# Side-chain swaps in a nanobody against SecB

The target was the preprotein translocase subunit SecB from Bacteroidales. The site lay across several of its β-strands and reached into neighboring loops and a helix, mixing nonpolar surface with charged side chains.

Target sequence: MQEAAFKLDEYRFTKASLDFTLPSDAGLMLSFNPQGVFNQAQARYELTFDVMITCKETDALVVGVSCVASFSFENVHKLSDIPDYFYPNSIAILFPYIRAFVSTMSLQANIQPILLPTVNLIGLTDDLKNNTKVSD

The binder was a 119-residue nanobody, starting from this sequence: EVQLVESGGGLVKPGGSLRLSCAASGFLLRGRQNFWFRQAPGKEREFVSAIGYFGITYYADSVKGRFTISRDNAKNSLYLQMNSLRAEDTAVYYCVTARRTFEGRREYWGQGTLVTVSS

Predicted starting complex, target first:
């Protein structure tokens, strides 16, 4: 059996929001939402990855970004053929771009750049796998 | 005190429409991902629809084109407009929210509202 392979075809940021009206000492919470749609006929996967920074006290959005990425596979014909390593690796491929985008946006706003911390991908991997839907 | 309260379920004929509502209290829906799940008798819970942080929507194939998820941030409420209902849509519908942080994933589920589609 040939091993399945995947590659990133494209990505783009489709939404971004920045609101720095909060006091500089406000507590911040970082949260994530990876979602996937697998097109079985085309062997293509669309990952939508949202990253949010909110005020702990009010739930107000401080930074939000949505990144949409397309991946293609070889030797994959149905959802169960997707190798388990795709889920952590696809997130790991995208995260540096998201990190750079957030730091660039905050820098251009003439504030202290927001640097996303090193991410523990294990929980996000499970979230993405569980959030994957099939289309035909 | 965190609560999700579903309403709008009931008996409807095939081809009919229903609008489900979910009111959230104790937290804001806009800061979380929001879902509708359903469970038919004797079956596992299944995904119906989701709306993400930025309002991007997702649907199970079985409901695409017939169901519409929406969120009203001012009312802190989630909705599911269900059109062209079929007998297969009979289930208890659950409002669900989830947030993933470095500390873990927290999910909250409502009690559910029953939708029955029959002649």
């Amino acid at each position: 059996m040939q091993e399945a392979a995947f590659k990133l075809d494209e990505y783009r940021f489709t939404k971004a929001s920045l609101d720095f009206t909060l006091p500089s000492d406000a507590g911040l919470m970082l949260s994530f939402n990876p979602q996937g749609v697998f097109n079985q006929a085309q062997a293509r996967y669309e990952l939508t990855f949202d990253v949010m920074i909110t005020c702990k006290e009010t739930d107000a959005l401080v930074v939000g970004v949505s990144c949409v990425a397309s991946f293609s596979f070889e030797n994959v014909h149905k959802l169960s053929d997707i190798p388990d390593y795709f889920y952590p690796n696809s997130i790991a491929i995208l995260f540096p771009y998201i990190r750079a985008f957030v730091s660039t946006m905050s820098l251009q706003a003439n504030i202290q750049p927001i640097l996303l911390p090193t991410v523990n991908l294990i929980g996000l991997t499970d979230d993405l796998k569980n959030n994957t839907k099939v289309s035909d | 005190e965190v609560q999700l309260v579903e309403s709008g379920g009931g008996l409807v004929k095939p081809g009919g429409s229903l609008r489900l509502s979910c009111a959230a209290s104790g937290f804001l829906l806009r800061g979380r991902q929001n879902f509708w799940f359903r469970q038919a008798p004797g079956k596992e819970r299944e995904f119906v629809s989701a709306i993400g942080y930025f309002g991007i929507t997702y649907y199970a194939d079985s409901v695409k084109g017939r169901f519409t998820i929406s969120r009203d941030n001012a009312k802190n409420s989630l909705y599911l407009q269900m059109n062209s209902l079929r007998a297969e849509d009979t289930a208890v519908y659950y409002c669900v929210t989830a947030r993933r942080t470095f500390e873990g994933r927290r999910e909250y589920w409502g009690q559910g509202t029953l939708v029955t589609v029959s002649s």

Every structure and every verdict on binding below came from computation, and none from experiment. Residues are numbered sequentially along each chain, without an antibody scheme. Each trial was built on and compared with the parent, the best design up to that point.

In the starting model, the nanobody's first binding loop, CDR1, lay near SecB Asp59 and Asn33. CDR2 covered the strands around SecB Met52, and CDR3 ran alongside SecB Phe32 toward the helix bearing Asp127.

## The CDR3 arginines and the strand beside them

Trial 1, p.Arg99Tyr + p.Arg100Gln, ranked worse than the parent. These CDR3 arginines had formed salt bridges, Arg99 with SecB Asp59 and Arg100 with SecB Asp127. Neutral replacements could not preserve that charge pairing, a plausible cost, but the variant had no reliable modelled position on the target.

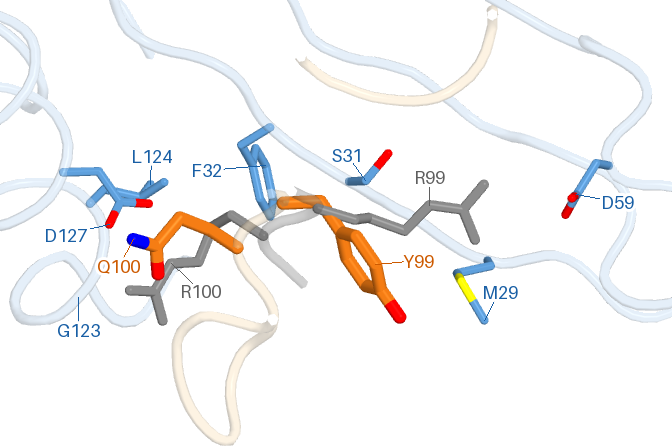
Binder swaps p.Arg99Tyr + p.Arg100Gln are laid onto the parent's pose, with old side chains gray, new ones orange and SecB residues, including Asp59 and Asp127, blue. Here and below, any dashes link polar atoms that lie close in one sampled model; the text follows the consensus of the predictions, so the two can differ.

In trial 2, p.Gln33Asn + p.Tyr53His was expected to be a weaker binder. Gln33 in CDR1 had hydrogen-bonded to SecB Asn33, while Tyr53 in CDR2 rested against SecB Asn33, Asp50 and Met52. The smaller replacements may have fitted differently, but their placement was uncertain and neither could be blamed alone.

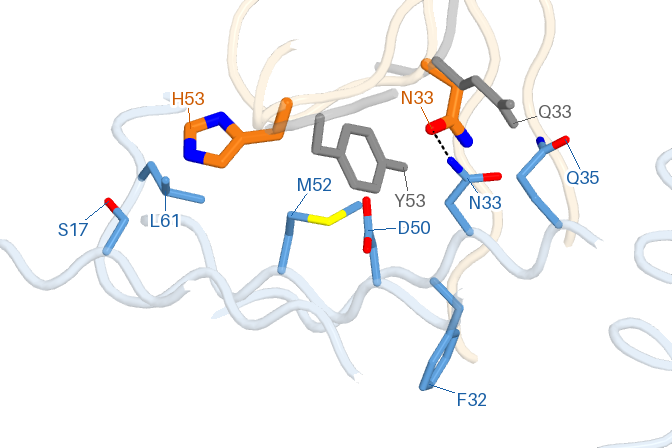
Binder swaps p.Gln33Asn + p.Tyr53His appear with SecB Asn33, Asp50 and Met52.

Trial 3 made p.Arg100Tyr alone and ranked worse. Besides its salt bridge, binder Arg100 had paired backbone to backbone with SecB Phe32, lain against Leu124 and hydrogen-bonded to the backbone of Gly123. A rigid, neutral ring probably suited this arrangement less well in this parent, although no dependable pose confirmed it.

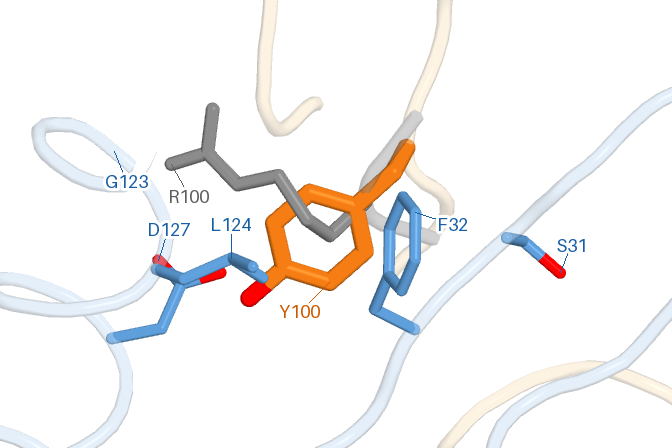
The swap p.Arg100Tyr is overlaid on the parent's pose beside SecB Phe32, Gly123, Leu124 and Asp127.

## CDR2, CDR1 and the face of the sheet

With p.Phe54Gln, trial 4 was expected to give a weaker binder. Phe54 in CDR2 had spread across SecB Lys15, Asp50, Met52 and the strand from Gly64 to Ser66. Glutamine lacks that broad, flat surface, which may have mattered, though its own contacts could not be established.

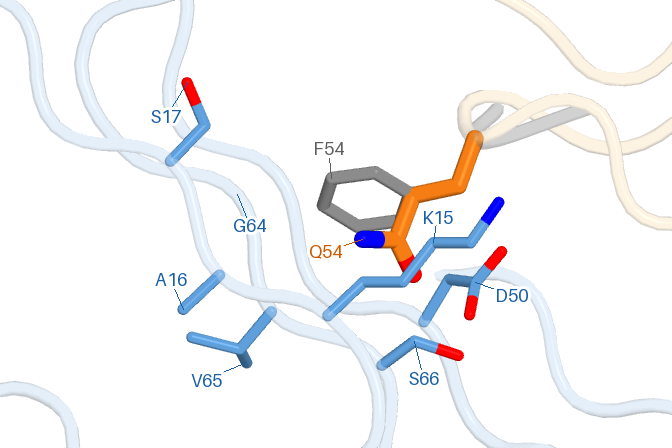
The swap p.Phe54Gln is set on the parent's pose near SecB Lys15, Asp50 and Gly64 to Ser66.

Trial 5, p.Phe54Glu + p.Thr101Asn, ranked about level with the parent, which was retained. It removed the same ring and replaced a CDR3 threonine that had touched SecB Met29 and Ser31. The complex was not modelled with confidence, and the contacts did not explain why this pair was tolerated.

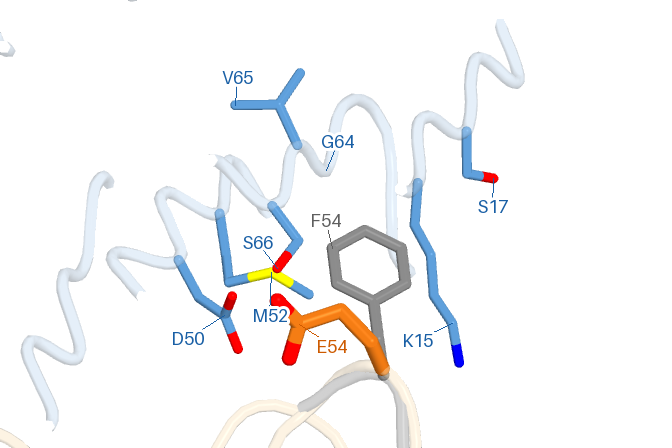
The swap p.Phe54Glu is superimposed on the parent's pose with SecB Lys15, Asp50 and Met52.

The pair in trial 6, p.Phe27Ser + p.Tyr58Lys, ranked worse. Phe27 in CDR1 had only grazed SecB Asp59, whereas Tyr58 in CDR2 had leaned on SecB Gln35. Either lost packing or an altered CDR1 shape could have been responsible, and the variant's model was too uncertain to tell.

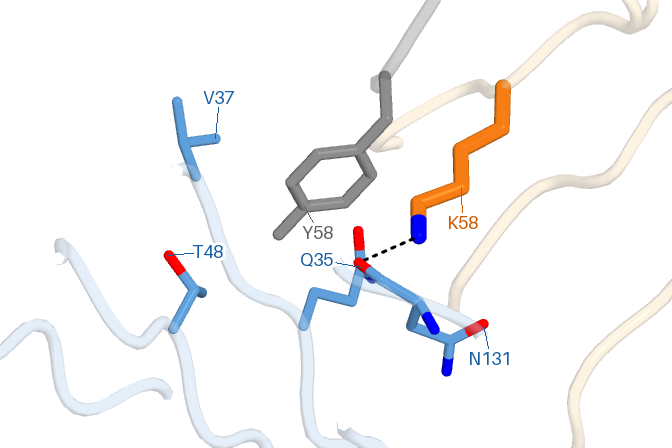
The swap p.Tyr58Lys is shown with SecB Gln35, Val37 and Thr48.

Trial 7 combined p.Phe35Ser + p.Tyr53Lys and was expected to yield a weaker binder. Binder Phe35, at the end of CDR1, had no lasting contact with SecB but may have supported the nanobody's fold. Lysine brought a charge to the position that had faced SecB Met52. Where either new side chain settled remained unclear.

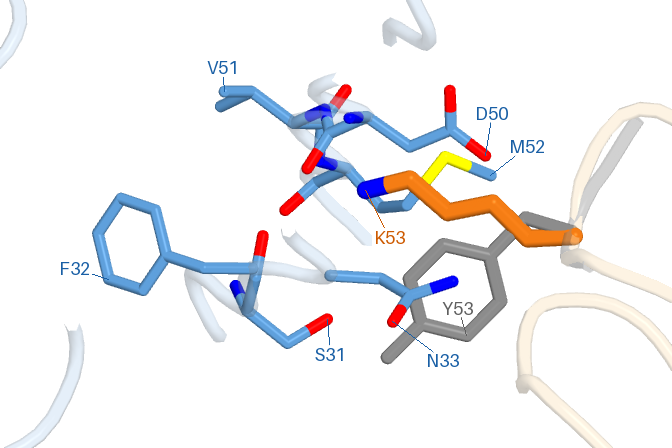
The swap p.Tyr53Lys is laid onto the parent's pose near SecB Asn33, Asp50 and Met52.

In trial 8, p.Phe54Asp ranked worse. No trustworthy placement emerged, but a short carboxylate could hardly cover the ring's footprint and might have been repelled by SecB Asp50. Charge alone was an incomplete explanation, since the longer glutamate had been tolerated within the pair of trial 5.

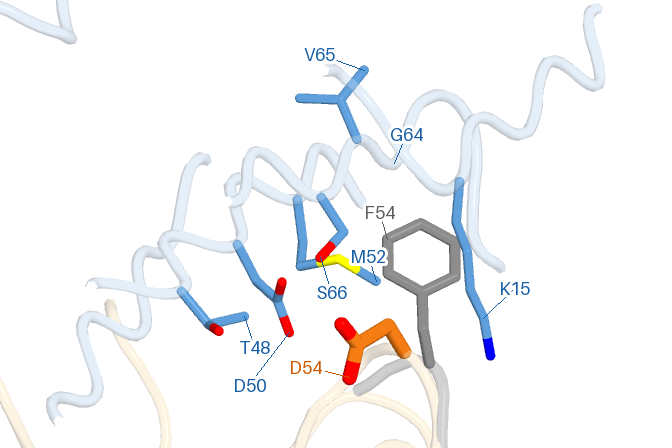
The swap p.Phe54Asp is overlaid on the parent's pose among SecB Lys15, Asp50, Met52 and Ser66.

Trial 9, p.Tyr58Leu, was expected to be a weaker binder. Leucine kept hydrophobic bulk but gave up the ring and hydroxyl, which may have better suited the polar amide of SecB Gln35. The variant's own contacts were unresolved.

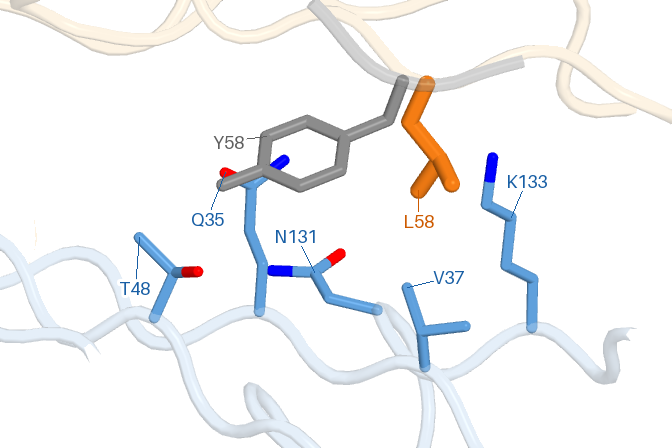
The swap p.Tyr58Leu appears beside SecB Gln35, Val37 and Lys133.

For trial 10, p.Gln33Tyr + p.Phe54Leu ranked worse. A bulky ring replaced the binder's hydrogen-bond partner for SecB Asn33, and a branched side chain replaced the ring over SecB Gly64. Either change of shape could have hurt, and there was no reliable complex to inspect.

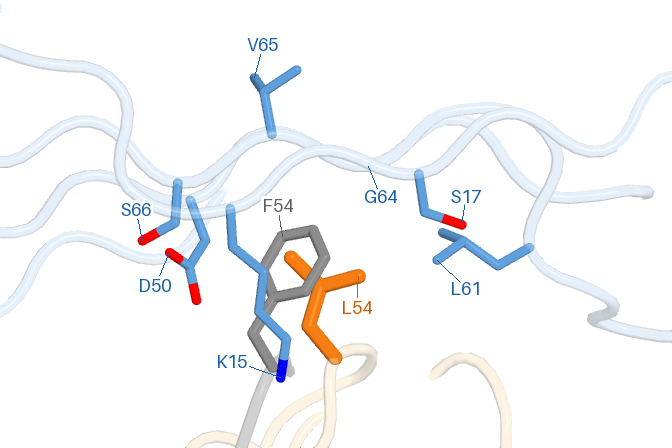
The swap p.Phe54Leu is drawn with SecB Lys15, Asp50 and Gly64 to Ser66.

Trial 11 introduced p.Gln33Ser + p.Arg100Phe, and a weaker binder was expected. Serine might not have reached SecB Asn33 as glutamine had, and phenylalanine offered neither a charge nor a side-chain hydrogen bond to SecB Asp127. Both readings rested on the parent, because the variant could not be placed securely.

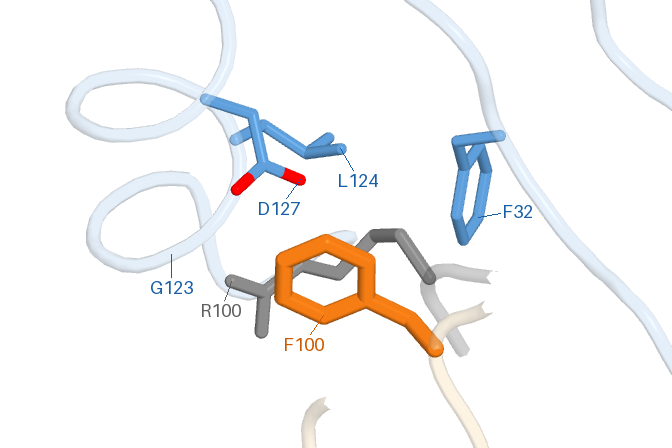
The swap p.Arg100Phe is set on the parent's pose beside SecB Phe32, Leu124 and Asp127.

On its own in trial 12, p.Tyr53Lys ranked worse, so this half of trial 7 was enough to carry a penalty. The pose was again doubtful. Although SecB Asp50 offered a possible charge partner, the position seemed to prefer nonpolar packing against SecB Met52.

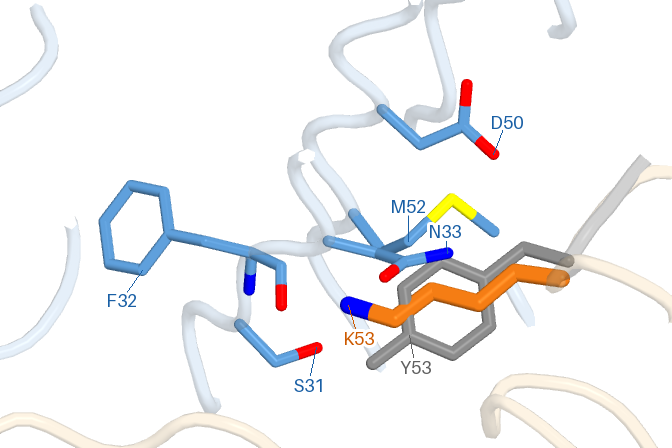
The swap p.Tyr53Lys is superimposed on the parent's pose with SecB Phe32, Asn33, Asp50 and Met52.

In trial 13, p.Tyr53Ile ranked better and became the parent. Isoleucine kept the contact with SecB Met52 and reached Gly64, giving up tyrosine's contacts with SecB Asn33 and Asp50. A compact hydrocarbon plausibly suited the methionine. The interface also shifted elsewhere: binder Arg30 gained a hydrogen bond to SecB Ser17, while binder Phe102 lost contact with SecB Leu30, Phe32 and Pro117.

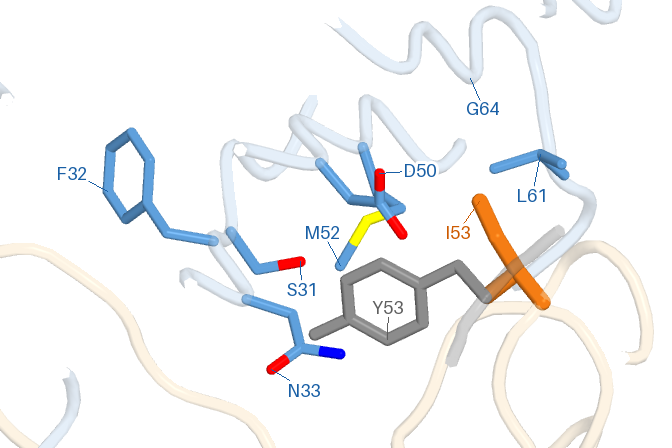
The swap p.Tyr53Ile is shown among SecB Asn33, Asp50, Met52 and Gly64.

## CDR1 and the SecB Asp59 loop

Trial 14, p.Gly31Thr + p.Gln33Val, was expected to be a stronger binder, and both swaps were carried forward. Binder Gly31 had only brushed the surface, whereas threonine nestled against SecB Thr54 and hydrogen-bonded to Asp59. Binder Val33 still touched SecB Asn33 but lost glutamine's hydrogen bond, and the bond from binder Arg30 to SecB Ser17 also disappeared. Filling space beside the acidic loop may have outweighed those losses, though neither swap was tested alone.

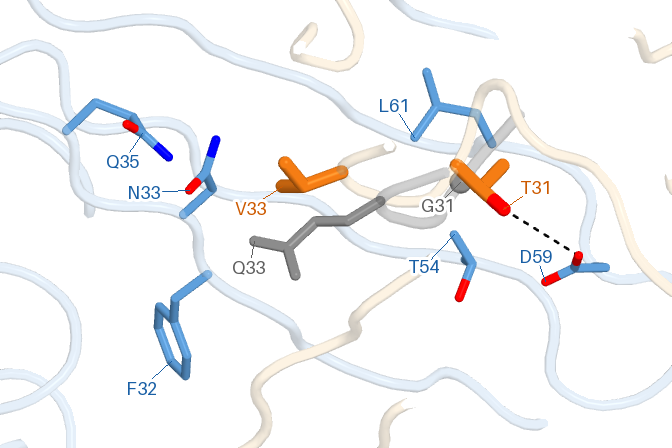
Binder swaps p.Gly31Thr + p.Gln33Val appear with SecB Asn33, Thr54 and Asp59.

## CDR3, the helix and the margins of the site

With p.Leu28Asn + p.Arg100Thr, trial 15 ranked about the same, and the parent stayed. In CDR1, Asn28 kept the backbone hydrogen bond to SecB Asp59 and exchanged leucine's packing for a bond to that residue's backbone. Binder Thr31 also pressed against the aspartate. In CDR3, Thr100 preserved the backbone pairing with SecB Phe32 and replaced the salt bridge to Asp127 with a hydrogen bond. The gains and losses may have balanced.

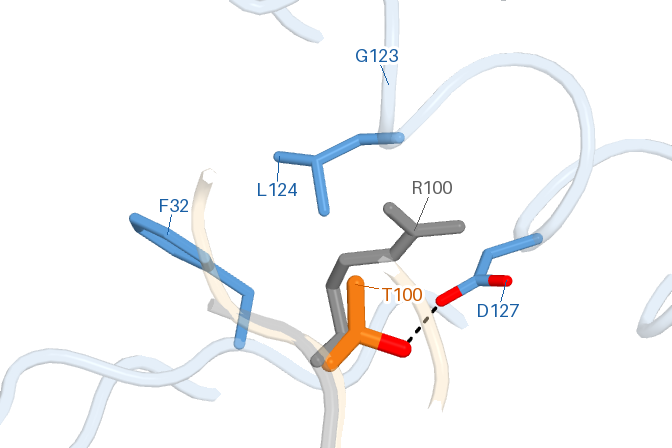
The swap p.Arg100Thr is drawn beside SecB Phe32, Leu124 and Asp127.

Trial 16, p.Arg100Asn, ranked worse. Asparagine also kept the backbone pairing with SecB Phe32 and hydrogen-bonded to Asp127, but it lacked arginine's salt bridge and packing there. Farther off, binder Ile56 met SecB Lys15, and binder Tyr58 lost a contact with SecB Val37. The neutral amide's hydrogen bonds were apparently an insufficient substitute.

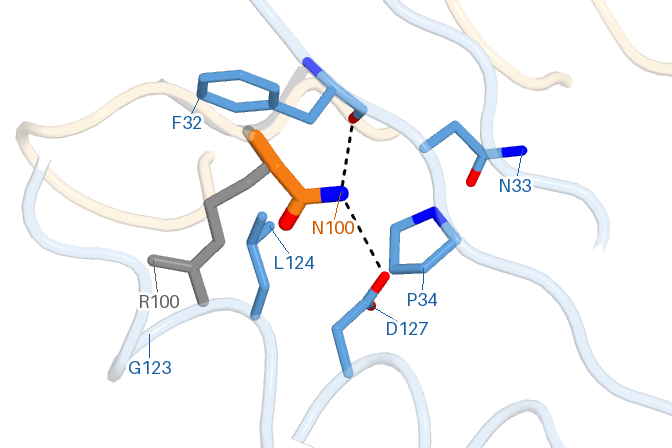
The swap p.Arg100Asn is shown with SecB Phe32, Gly123, Leu124 and Asp127.

In trial 17, p.Ile53Phe + p.Arg100Tyr was expected to bind about as well as the parent and was not adopted. Binder Phe53 extended beyond SecB Met52 to Phe32, Asn33 and Asp50. Binder Tyr100 lost the salt bridge but kept the backbone pairing, touched SecB Pro34 and hydrogen-bonded to Asn131. Since this tyrosine had ranked worse in trial 3, its effect seemed to depend on the surrounding swaps.

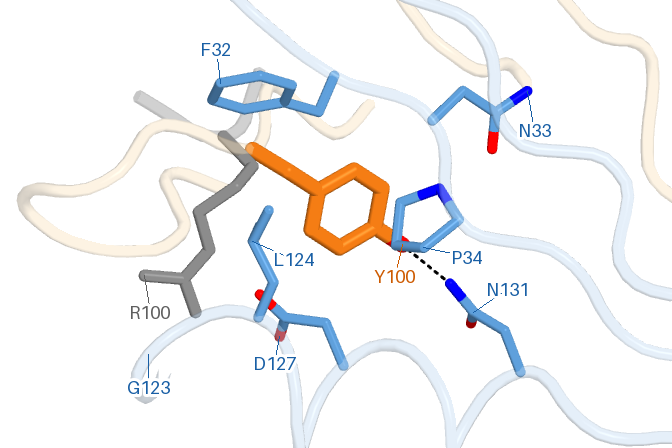
The swap p.Arg100Tyr appears among SecB Phe32, Pro34, Asp127 and Asn131.

Trial 18, p.Ile56Asp + p.Phe102Ile, ranked far better and became the parent. In CDR2, Ile56 had scarcely reached SecB Thr48 and Ser66, whereas aspartate formed a salt bridge with SecB Lys15. In CDR3, Ile102 kept the contact with SecB Val119 and restored one with Phe32. Binder Phe54 also regained SecB Asp50, while framework Phe47 parted from SecB Lys133 and binder Tyr58 from SecB Val37. Charge pairing and a snugger hydrophobic fit could both have contributed, but their shares were not separated.

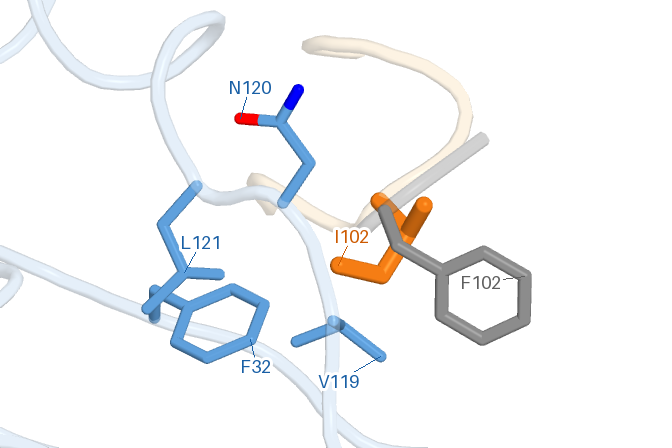
The swap p.Phe102Ile is drawn with SecB Phe32, Val119, Asn120 and Leu121.

## The whole interface

The best design carried p.Gly31Thr + p.Gln33Val + p.Tyr53Ile + p.Ile56Asp + p.Phe102Ile. It ranked far better than the start, and its interface was predicted with confidence.

Its sequence: EVQLVESGGGLVKPGGSLRLSCAASGFLLRTRVNFWFRQAPGKEREFVSAIGIFGDTYYADSVKGRFTISRDNAKNSLYLQMNSLRAEDTAVYYCVTARRTIEGRREYWGQGTLVTVSS

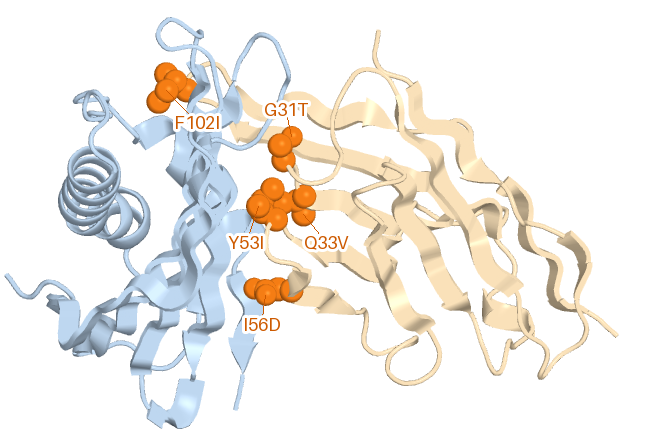
The whole complex is shown with SecB pale blue, the nanobody pale orange and the side chains that differ from the start as orange spheres.

Over the strands, the predictions favored a hydrophobic side chain at binder position 53, particularly isoleucine, against SecB Met52. They also favored keeping the rings of binder Phe54, over SecB Gly64 to Ser66, and binder Tyr58, beside SecB Gln35. In CDR3, the best model paired its backbone with SecB Phe32 and used Arg99 and Arg100 to meet SecB Asp59 and Asp127, respectively.

Other preferences were supported only as pairs. A small hydroxyl-bearing side chain at binder position 31, facing SecB Asp59, went with valine at 33. An acid at binder position 56, facing SecB Lys15, went with a branched hydrocarbon at 102, against SecB Phe32 and Val119.

The predictions disfavored lysine at binder position 53, glutamine or aspartate at 54, leucine at 58, and lone swaps of Arg100 to tyrosine or asparagine. Replacements of binder Phe54 or Arg100 sometimes held level alongside another swap, but none ranked above its parent.